# Reshaping a minibinder's interface with a glutaredoxin domain

The starting design is a helical minibinder of 92 residues, modelled against a glutaredoxin domain-containing protein from Frigidibacter.

Target sequence: MSHNHIELFTTPTCPDCVILKRWLEAQGLVYIERDLRNPGIAEEARRRTGLRIAPITIIDGKALWGPAADQIARLRPLIGVAHAD

Starting design: DSDDERRYLEDRRSFFYWQVDSMKEFVRENLDEKTQDRFLSRISEILDEADEEVSEVDEDDIDELYRIYRRYYYLLWDLLREVREEIERSRR

A model of the two together, with the target as the first chain:
Amino acid sequence: MSHNHIELFTTPTCPDCVILKRWLEAQGLVYIERDLRNPGIAEEARRRTGLRIAPITIIDGKALWGPAADQIARLRPLIGVAHAD
Amino acid sequence: DSDDERRYLEDRRSFFYWQVDSMKEFVRENLDEKTQDRFLSRISEILDEADEEVSEVDEDDIDELYRIYRRYYYLLWDLLREVREEIERSRR
């Protein structure tokens, strides 16, 4: 069984973060949520990706940023086709 | 409740300015001086346009103010994508 390691950097008022979390959960994916309002978390995000703007997804070491729809499009090939026959 | 709606709008406004600051930081750290100036100028122009549109809207029209900040938030993401492409183009 393949398991993706997913970290999601969010803020409480980020609307795209809600969209992205709902989508990940609908795919049955487990993720670790990191709150960018924590200065240490924000600096970690900046160091690893160059950005501290929610949402940021790190999946198996690959950083994705941008609106939820753009990230979902990029995530689909990375998590495979779980529903393919 | 209008107090909750006003607070939500203010949080969205603050988030927009957080995005601007983070993009400026990203541009300064990753591009040469001439290219930096070009993108920093474009970020400032987007910020000025957002401020101008907001100034033309009734402060009580929360839905329209929210819509403006949301649109400029996505415009900044488009610009950030261009910055990323510029960084990739400059690598050998």

The binder meets the target with helices 1 and 3. On helix 1, Asp11, Arg12 and Phe15 lie near the target's Thr11-to-Pro15 stretch, while Trp18, Gln19, Ser22 and Phe26 follow the target loop from Gly50 to Ile53. On helix 3, Trp77 and Leu80 cover a largely nonpolar patch around target Trp65. Salt bridges join binder Glu25 to target Arg46 and Arg52, and binder Arg81 to target Asp70.

Every structure and effect on binding described here comes from computation, not experiment. Each trial alters the reference, meaning the best design so far, and its substitutions are kept only when it becomes the new reference.

## Trial 1: Tyr15 and Tyr80

Tyrosine in place of both Phe15 and Leu80 is predicted to diminish binding. Phe15 touched target Thr11 and Ala54; Tyr15 lies against target Thr13, Cys14 and Pro15 and hydrogen-bonds to the Ala54 backbone. On helix 3, Tyr80 adds target Ile53 to leucine's contacts, but binder Phe26 loses target Gly50 and Leu51. The larger side chains may disturb their neighbours, though neither can be blamed individually.

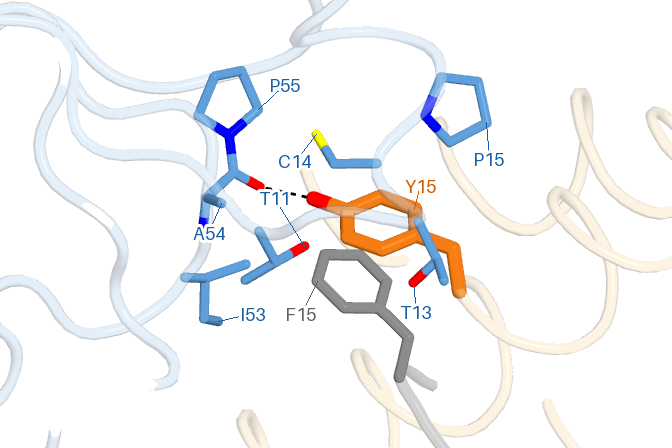
Tyrosine (orange) in place of Phe15 (gray), with target residues in blue, including Thr13, Cys14, Pro15 and Ala54. Throughout, dashed lines are the polar contacts of just the one model drawn; the text counts only contacts that most of the models share.

## Trial 2: Ala77 and Glu80

With alanine in place of Trp77 and glutamate in place of Leu80, the design comes out far behind in the prediction. No reliable binding arrangement emerges. Trp77 spanned target Ile53, Trp65, Gly66 and Pro67, and Leu80 met target Leu51 and Trp65. Removing a large ring while bringing charge to this greasy surface probably undermines the patch.

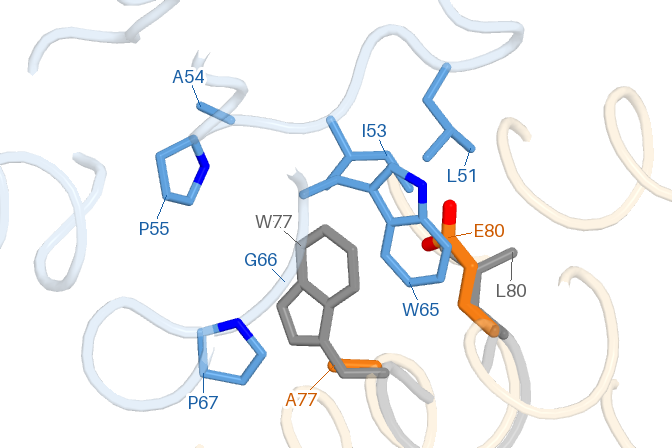
Ala77 and Glu80, overlaid on the earlier pose, near target Leu51, Ile53, Trp65 and Pro67.

## Trial 3: Pro80

Proline in place of Leu80 is expected to hurt binding. It still touches target Trp65 but no longer Leu51, and the salt bridge from binder Arg81 to target Asp70 disappears. Proline has a short reach and cannot donate a backbone hydrogen bond, so it may also strain helix 3.

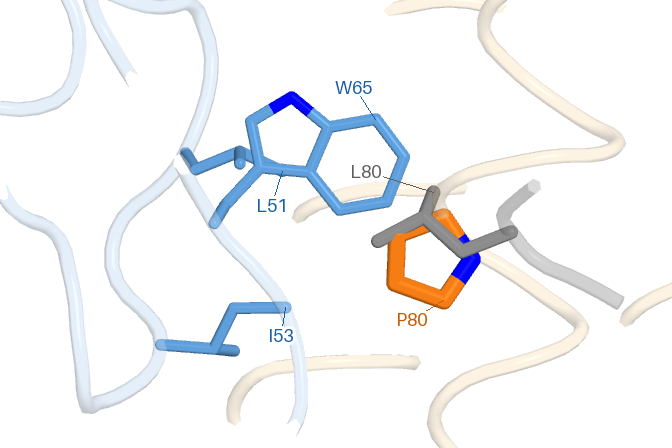
Proline in place of Leu80, beside target Leu51, Ile53 and Trp65.

## Trial 4: Arg80

Arginine in place of Leu80 is predicted to diminish binding sharply. The model cannot place this binder with any certainty. Leucine's partners, target Leu51 and Trp65, offer no opposite charge, so a nonpolar side chain probably suits the spot better.

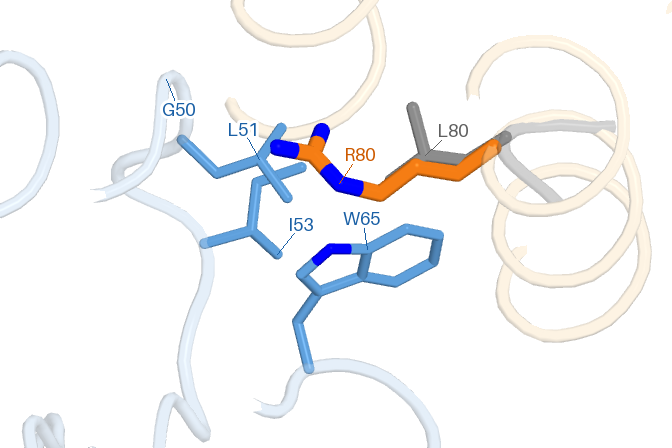
Arg80, superimposed on the earlier pose, near target Leu51, Ile53 and Trp65.

## Trial 5: Asp12 and His77

Aspartate in place of Arg12, together with histidine in place of Trp77, leaves the design far behind in the prediction. The resulting complex is too uncertain to read. Arg12 rested against target Pro15, and Trp77 covered more surface than histidine's small ring could. Either the charge reversal or the lost coverage might be responsible.

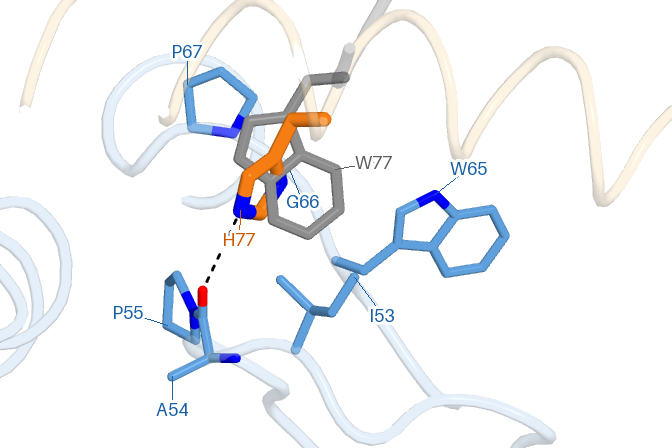
Histidine in place of Trp77, with target Ile53, Trp65, Gly66 and Pro67.

## Trial 6: Ser18 and Asp19

Serine in place of Trp18 and aspartate in place of Gln19 are together expected to hurt binding badly. No dependable model of the complex results. Trp18 touched target Leu36 and Arg52 and hydrogen-bonded to the Arg52 backbone, while Gln19 lay against target Ile53. The pair strips away an aromatic surface and sets a charge beside a hydrophobic residue, both plausible costs.

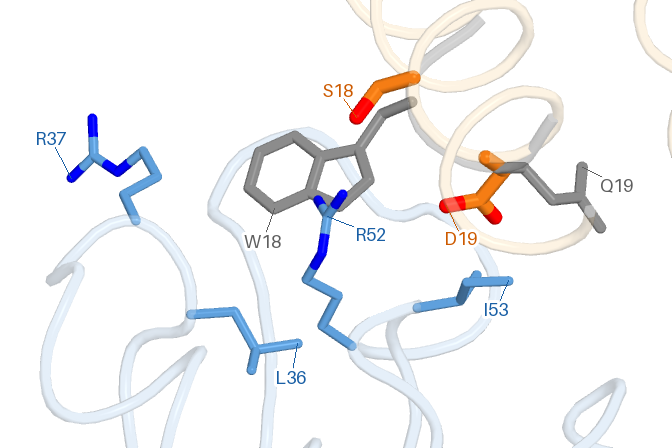
Ser18 and Asp19, overlaid on the earlier pose, near target Leu36, Arg52 and Ile53.

## Trial 7: Asn11 and Ile15

Asparagine in place of Asp11, with isoleucine in place of Phe15, is predicted to diminish binding greatly. The binder's placement becomes uncertain. Asp11 touched target Thr13, and Phe15 met target Thr11 and Ala54. Trading a flat ring for a branched chain is the larger change of shape, but this trial cannot separate the two.

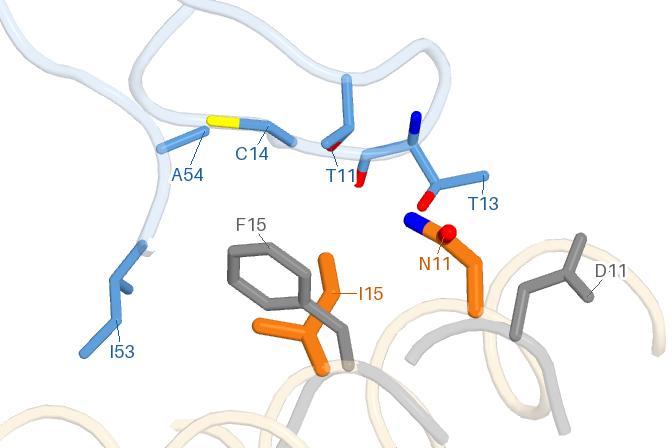
Asn11 and Ile15, superimposed on the earlier pose, near target Thr11, Thr13 and Ala54.

## Trial 8: Thr12

Threonine in place of Arg12 is predicted to boost binding, and this design becomes the reference. Both side chains touch target Pro15, but binder Phe15 now reaches target Cys14 and Pro15, and binder Trp18 gains target Thr11. The shorter residue may let helix 1 settle more snugly. The gain comes despite losing the Glu29 salt bridge to target Arg46 and the Tyr74 hydrogen bond to target Asp16.

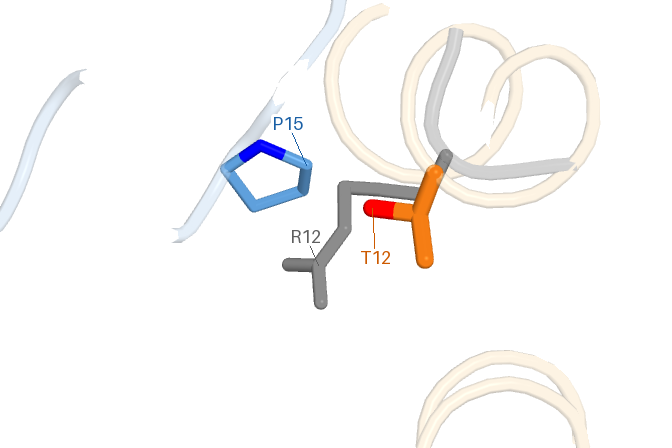
Threonine in place of Arg12 beside target Pro15, with the old binder overlaid on the new pose.

## Trial 9: Leu15

With leucine in place of Phe15, the design falls far behind in the prediction. The model finds no convincing way to seat it. In the reference, the ring lies against target Thr13, Cys14, Pro15 and Ala54. Leucine is also hydrophobic, so its flatness may be what matters.

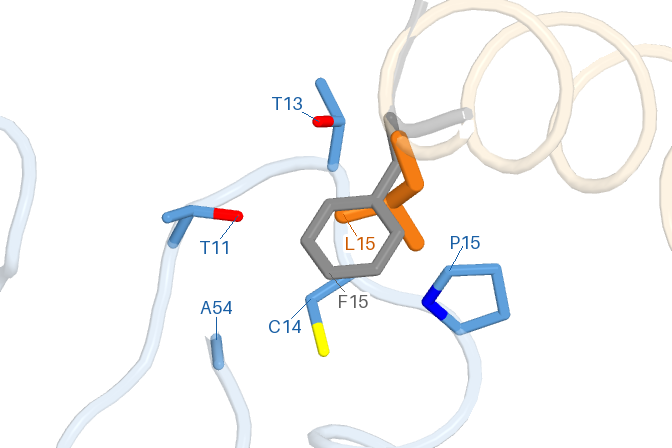
Leu15, overlaid on the earlier pose, near target Thr13, Cys14, Pro15 and Ala54.

## Trial 10: Gln77

Glutamine in place of Trp77 is expected to hurt binding severely. Tryptophan covered target Ile53 to Pro55 and Trp65 to Pro67, whereas glutamine offers only a hydrogen bond to the target's Ala54 backbone. The binder shifts, and its Phe15 leaves target Cys14 and Pro15. A polar link seems a poor exchange for broad nonpolar contact.

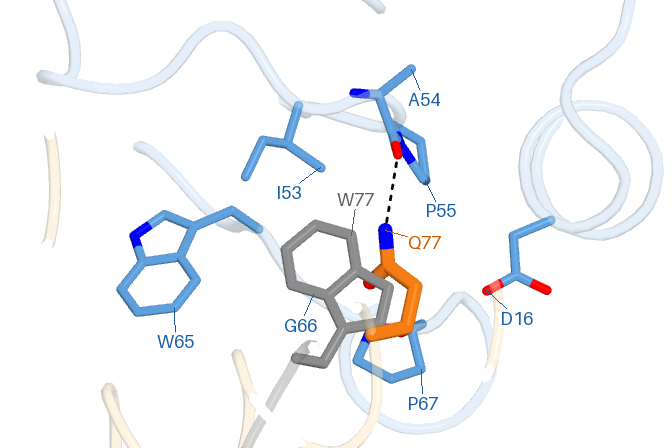
Glutamine in place of Trp77, with target Ile53, Ala54, Trp65 and Pro67.

## Trial 11: His15

Histidine in place of Phe15 comes out ahead in the prediction and joins Thr12 in the reference. It keeps target Cys14 and Pro15 but gives up Thr13 and Ala54, so added contact does not explain the gain. A smaller, more polar ring that is still flat may suit this partly polar corner.

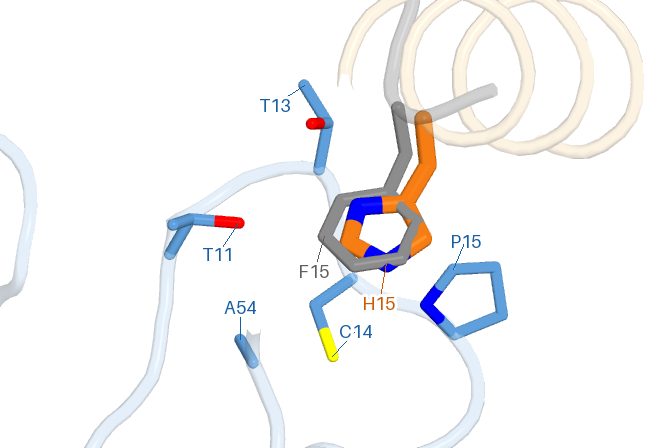
Histidine in place of Phe15, beside target Thr13, Cys14, Pro15 and Ala54.

## Trial 12: Asn11

Asparagine in place of Asp11 leaves predicted binding essentially unchanged. Both touch target Thr13, so the charge appears dispensable, and the reference keeps aspartate. This points toward Ile15 as the trouble in trial 7, although the background differed.

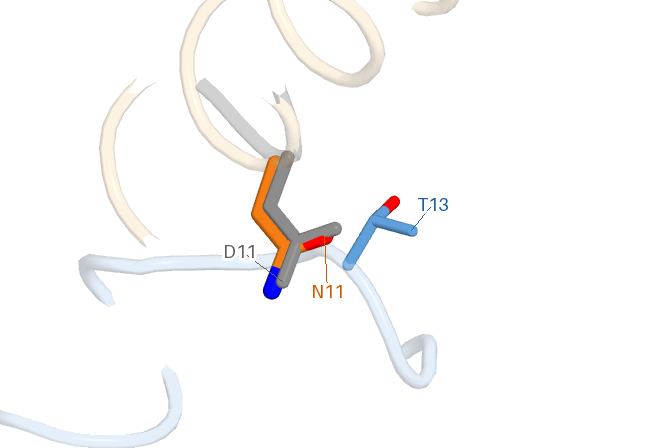
Asparagine in place of Asp11, next to target Thr13.

## Trial 13: Phe15 and Tyr84

Phenylalanine in place of His15 and tyrosine in place of Arg84 are predicted to diminish binding steeply. Phe15 exchanges target Pro15 for Ala54, undoing the favourable substitution of trial 11. On helix 3, Tyr84 retains target Leu51 and Trp65 but lacks arginine's hydrogen bond to the target's Thr49 backbone. Binder Glu29 also loses its salt bridge to target Arg52. The reversal probably accounts for part of the drop, while tyrosine's share is uncertain.

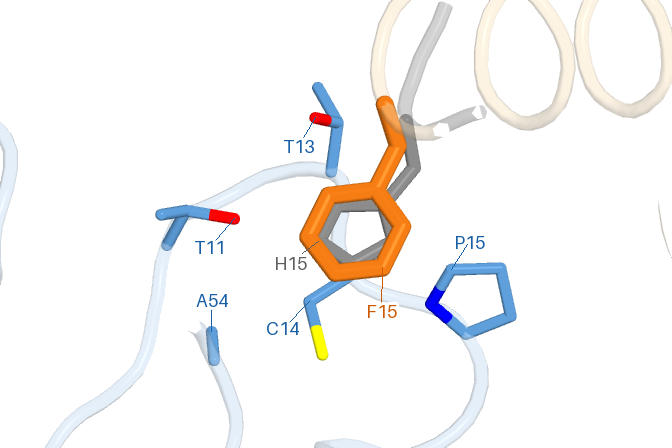
Phenylalanine in place of His15, beside target Cys14, Pro15 and Ala54.

## Trial 14: Ile77

Isoleucine in place of Trp77 puts the design far behind in the prediction. It holds target Ile53, Trp65 and Pro67 but misses Ala54 and Gly66, and binder Leu80 loses target Leu51. Hydrophobicity alone seems insufficient: the site appears to need tryptophan's breadth.

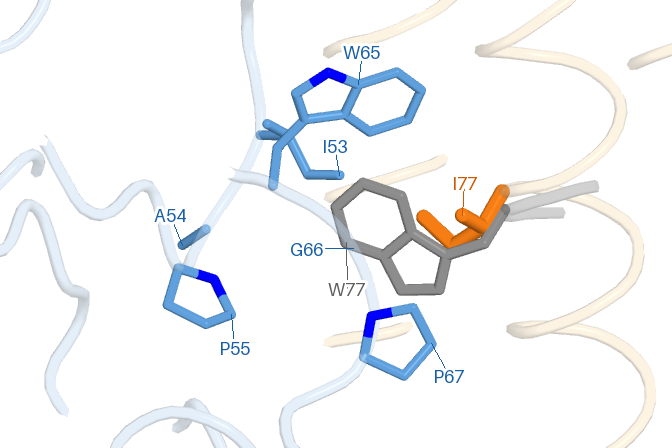
Isoleucine in place of Trp77, with target Ile53, Ala54, Trp65, Gly66 and Pro67.

## Trial 15: Val19 and His22

Valine in place of Gln19 and histidine in place of Ser22 are predicted to boost binding greatly, and both enter the reference. Like their predecessors, they touch target Ile53, which a nonpolar branch and a ring may enclose better. Nearby, binder His15 gains contact with target Ala54 and a hydrogen bond to its backbone, and binder Trp18 regains target Thr11. The credit belongs to the pair, since neither is tried alone.

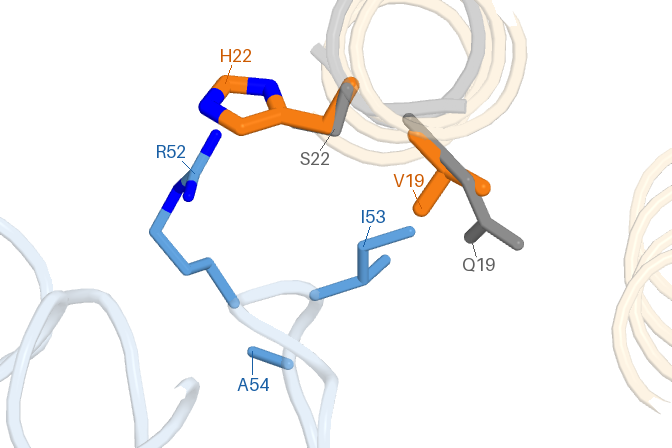
Valine in place of Gln19 and histidine in place of Ser22, near target Arg52, Ile53 and Ala54.

## Trial 16: Glu18

Glutamate in place of Trp18 is expected to hurt binding. The ring lay against target Thr11, Ile53 and Ala54, while glutamate only hydrogen-bonds to target Thr13. Binder Trp77 also loses target Pro55. As at position 77, a hydrogen bond apparently cannot repay the lost aromatic surface.

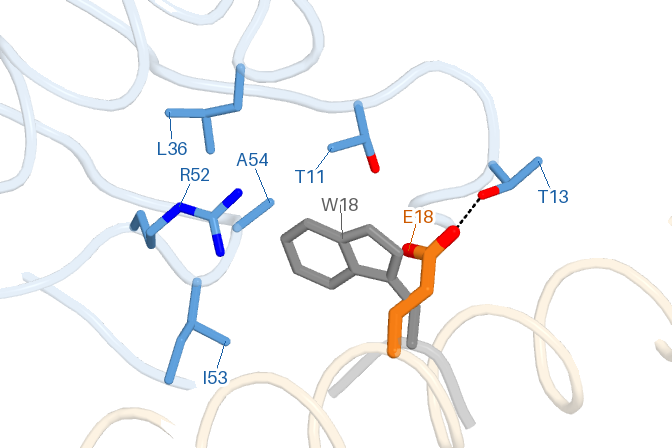
Glutamate in place of Trp18, with target Thr11, Thr13, Ile53 and Ala54.

## Trial 17: Met84

With methionine in place of Arg84, the design comes out about level in the prediction, and arginine stays. Methionine keeps target Trp65 while giving up Leu51 and the hydrogen bond to the Thr49 backbone. Those interactions seem to add little, or to be offset by losing a positive charge near target Arg74.

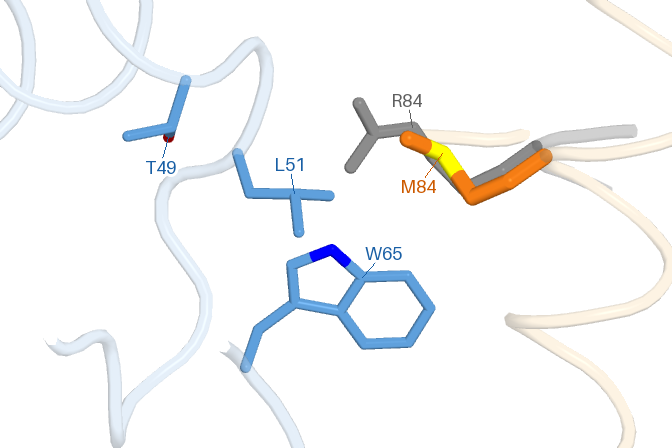
Methionine in place of Arg84, near target Thr49, Leu51 and Trp65.

## Trial 18: Glu18 and Tyr70

Glutamate in place of Trp18, combined with tyrosine in place of Arg70, is predicted to diminish binding heavily. Glu18 only grazes target Thr11 and Thr13. On helix 3, Tyr70 touches and hydrogen-bonds to target Asp16, where arginine formed a salt bridge. The drop exceeds that for Glu18 alone, suggesting that the charge pair matters, at least once Trp18 is gone.

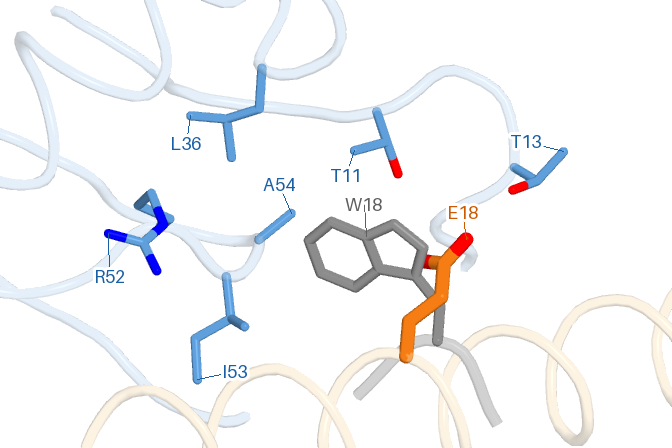
Glutamate in place of Trp18, near target Thr11, Thr13 and Ile53.

## Trial 19: Asn11

Asparagine in place of Asp11, now alongside Val19 and His22, is expected to make little difference to binding. The contact with target Thr13 persists, again suggesting that this position is indifferent to the lost charge. The reference keeps aspartate.

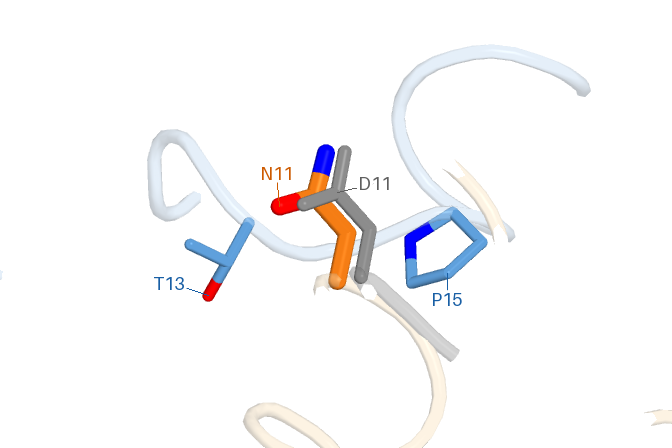
Asparagine in place of Asp11, near target Thr13 and Pro15.

## The final design

The best design is the one from trial 15, carrying Thr12, His15, Val19 and His22, all on helix 1. It comes out far ahead of the start in the prediction, and its interface is modelled with confidence.

Final design: DSDDERRYLEDTRSHFYWVVDHMKEFVRENLDEKTQDRFLSRISEILDEADEEVSEVDEDDIDELYRIYRRYYYLLWDLLREVREEIERSRR

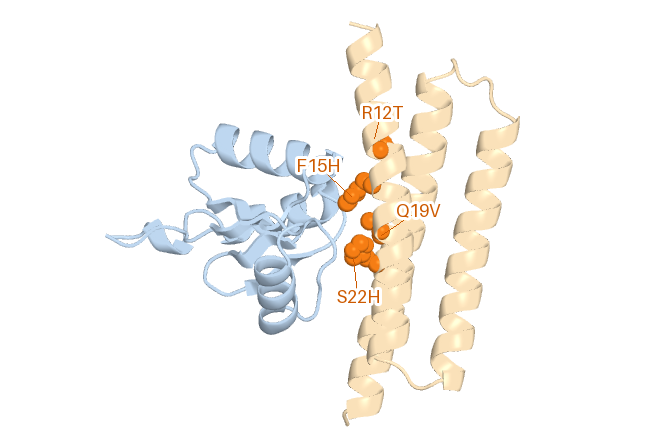
The final complex, with the target pale blue, the binder pale orange and side chains that differ from the start as orange spheres.

## What this target wants from a binder

On helix 3, the predictions favor tryptophan at position 77, spread across target Ile53 to Pro55 and Trp65 to Pro67, with leucine at 80 against target Leu51 and Trp65. Arginine at 70, paired with target Asp16, also looks worth keeping, though the evidence is less direct.

On helix 1, they favor a flat ring at 15, preferably histidine, beside target Cys14, Pro15 and Ala54, and threonine over arginine at 12. Tryptophan at 18 and the pairing of valine at 19 with histidine at 22 surround target Ile53. Toward the edges there is some freedom, with asparagine tolerated at 11 and methionine at 84.

The predictions discourage smaller side chains at 77, charge or proline at 80, branched aliphatic residues at 15, and glutamate at 18. Above all, they favor preserving both tryptophans' broad contact with the target over trading it for an isolated hydrogen bond.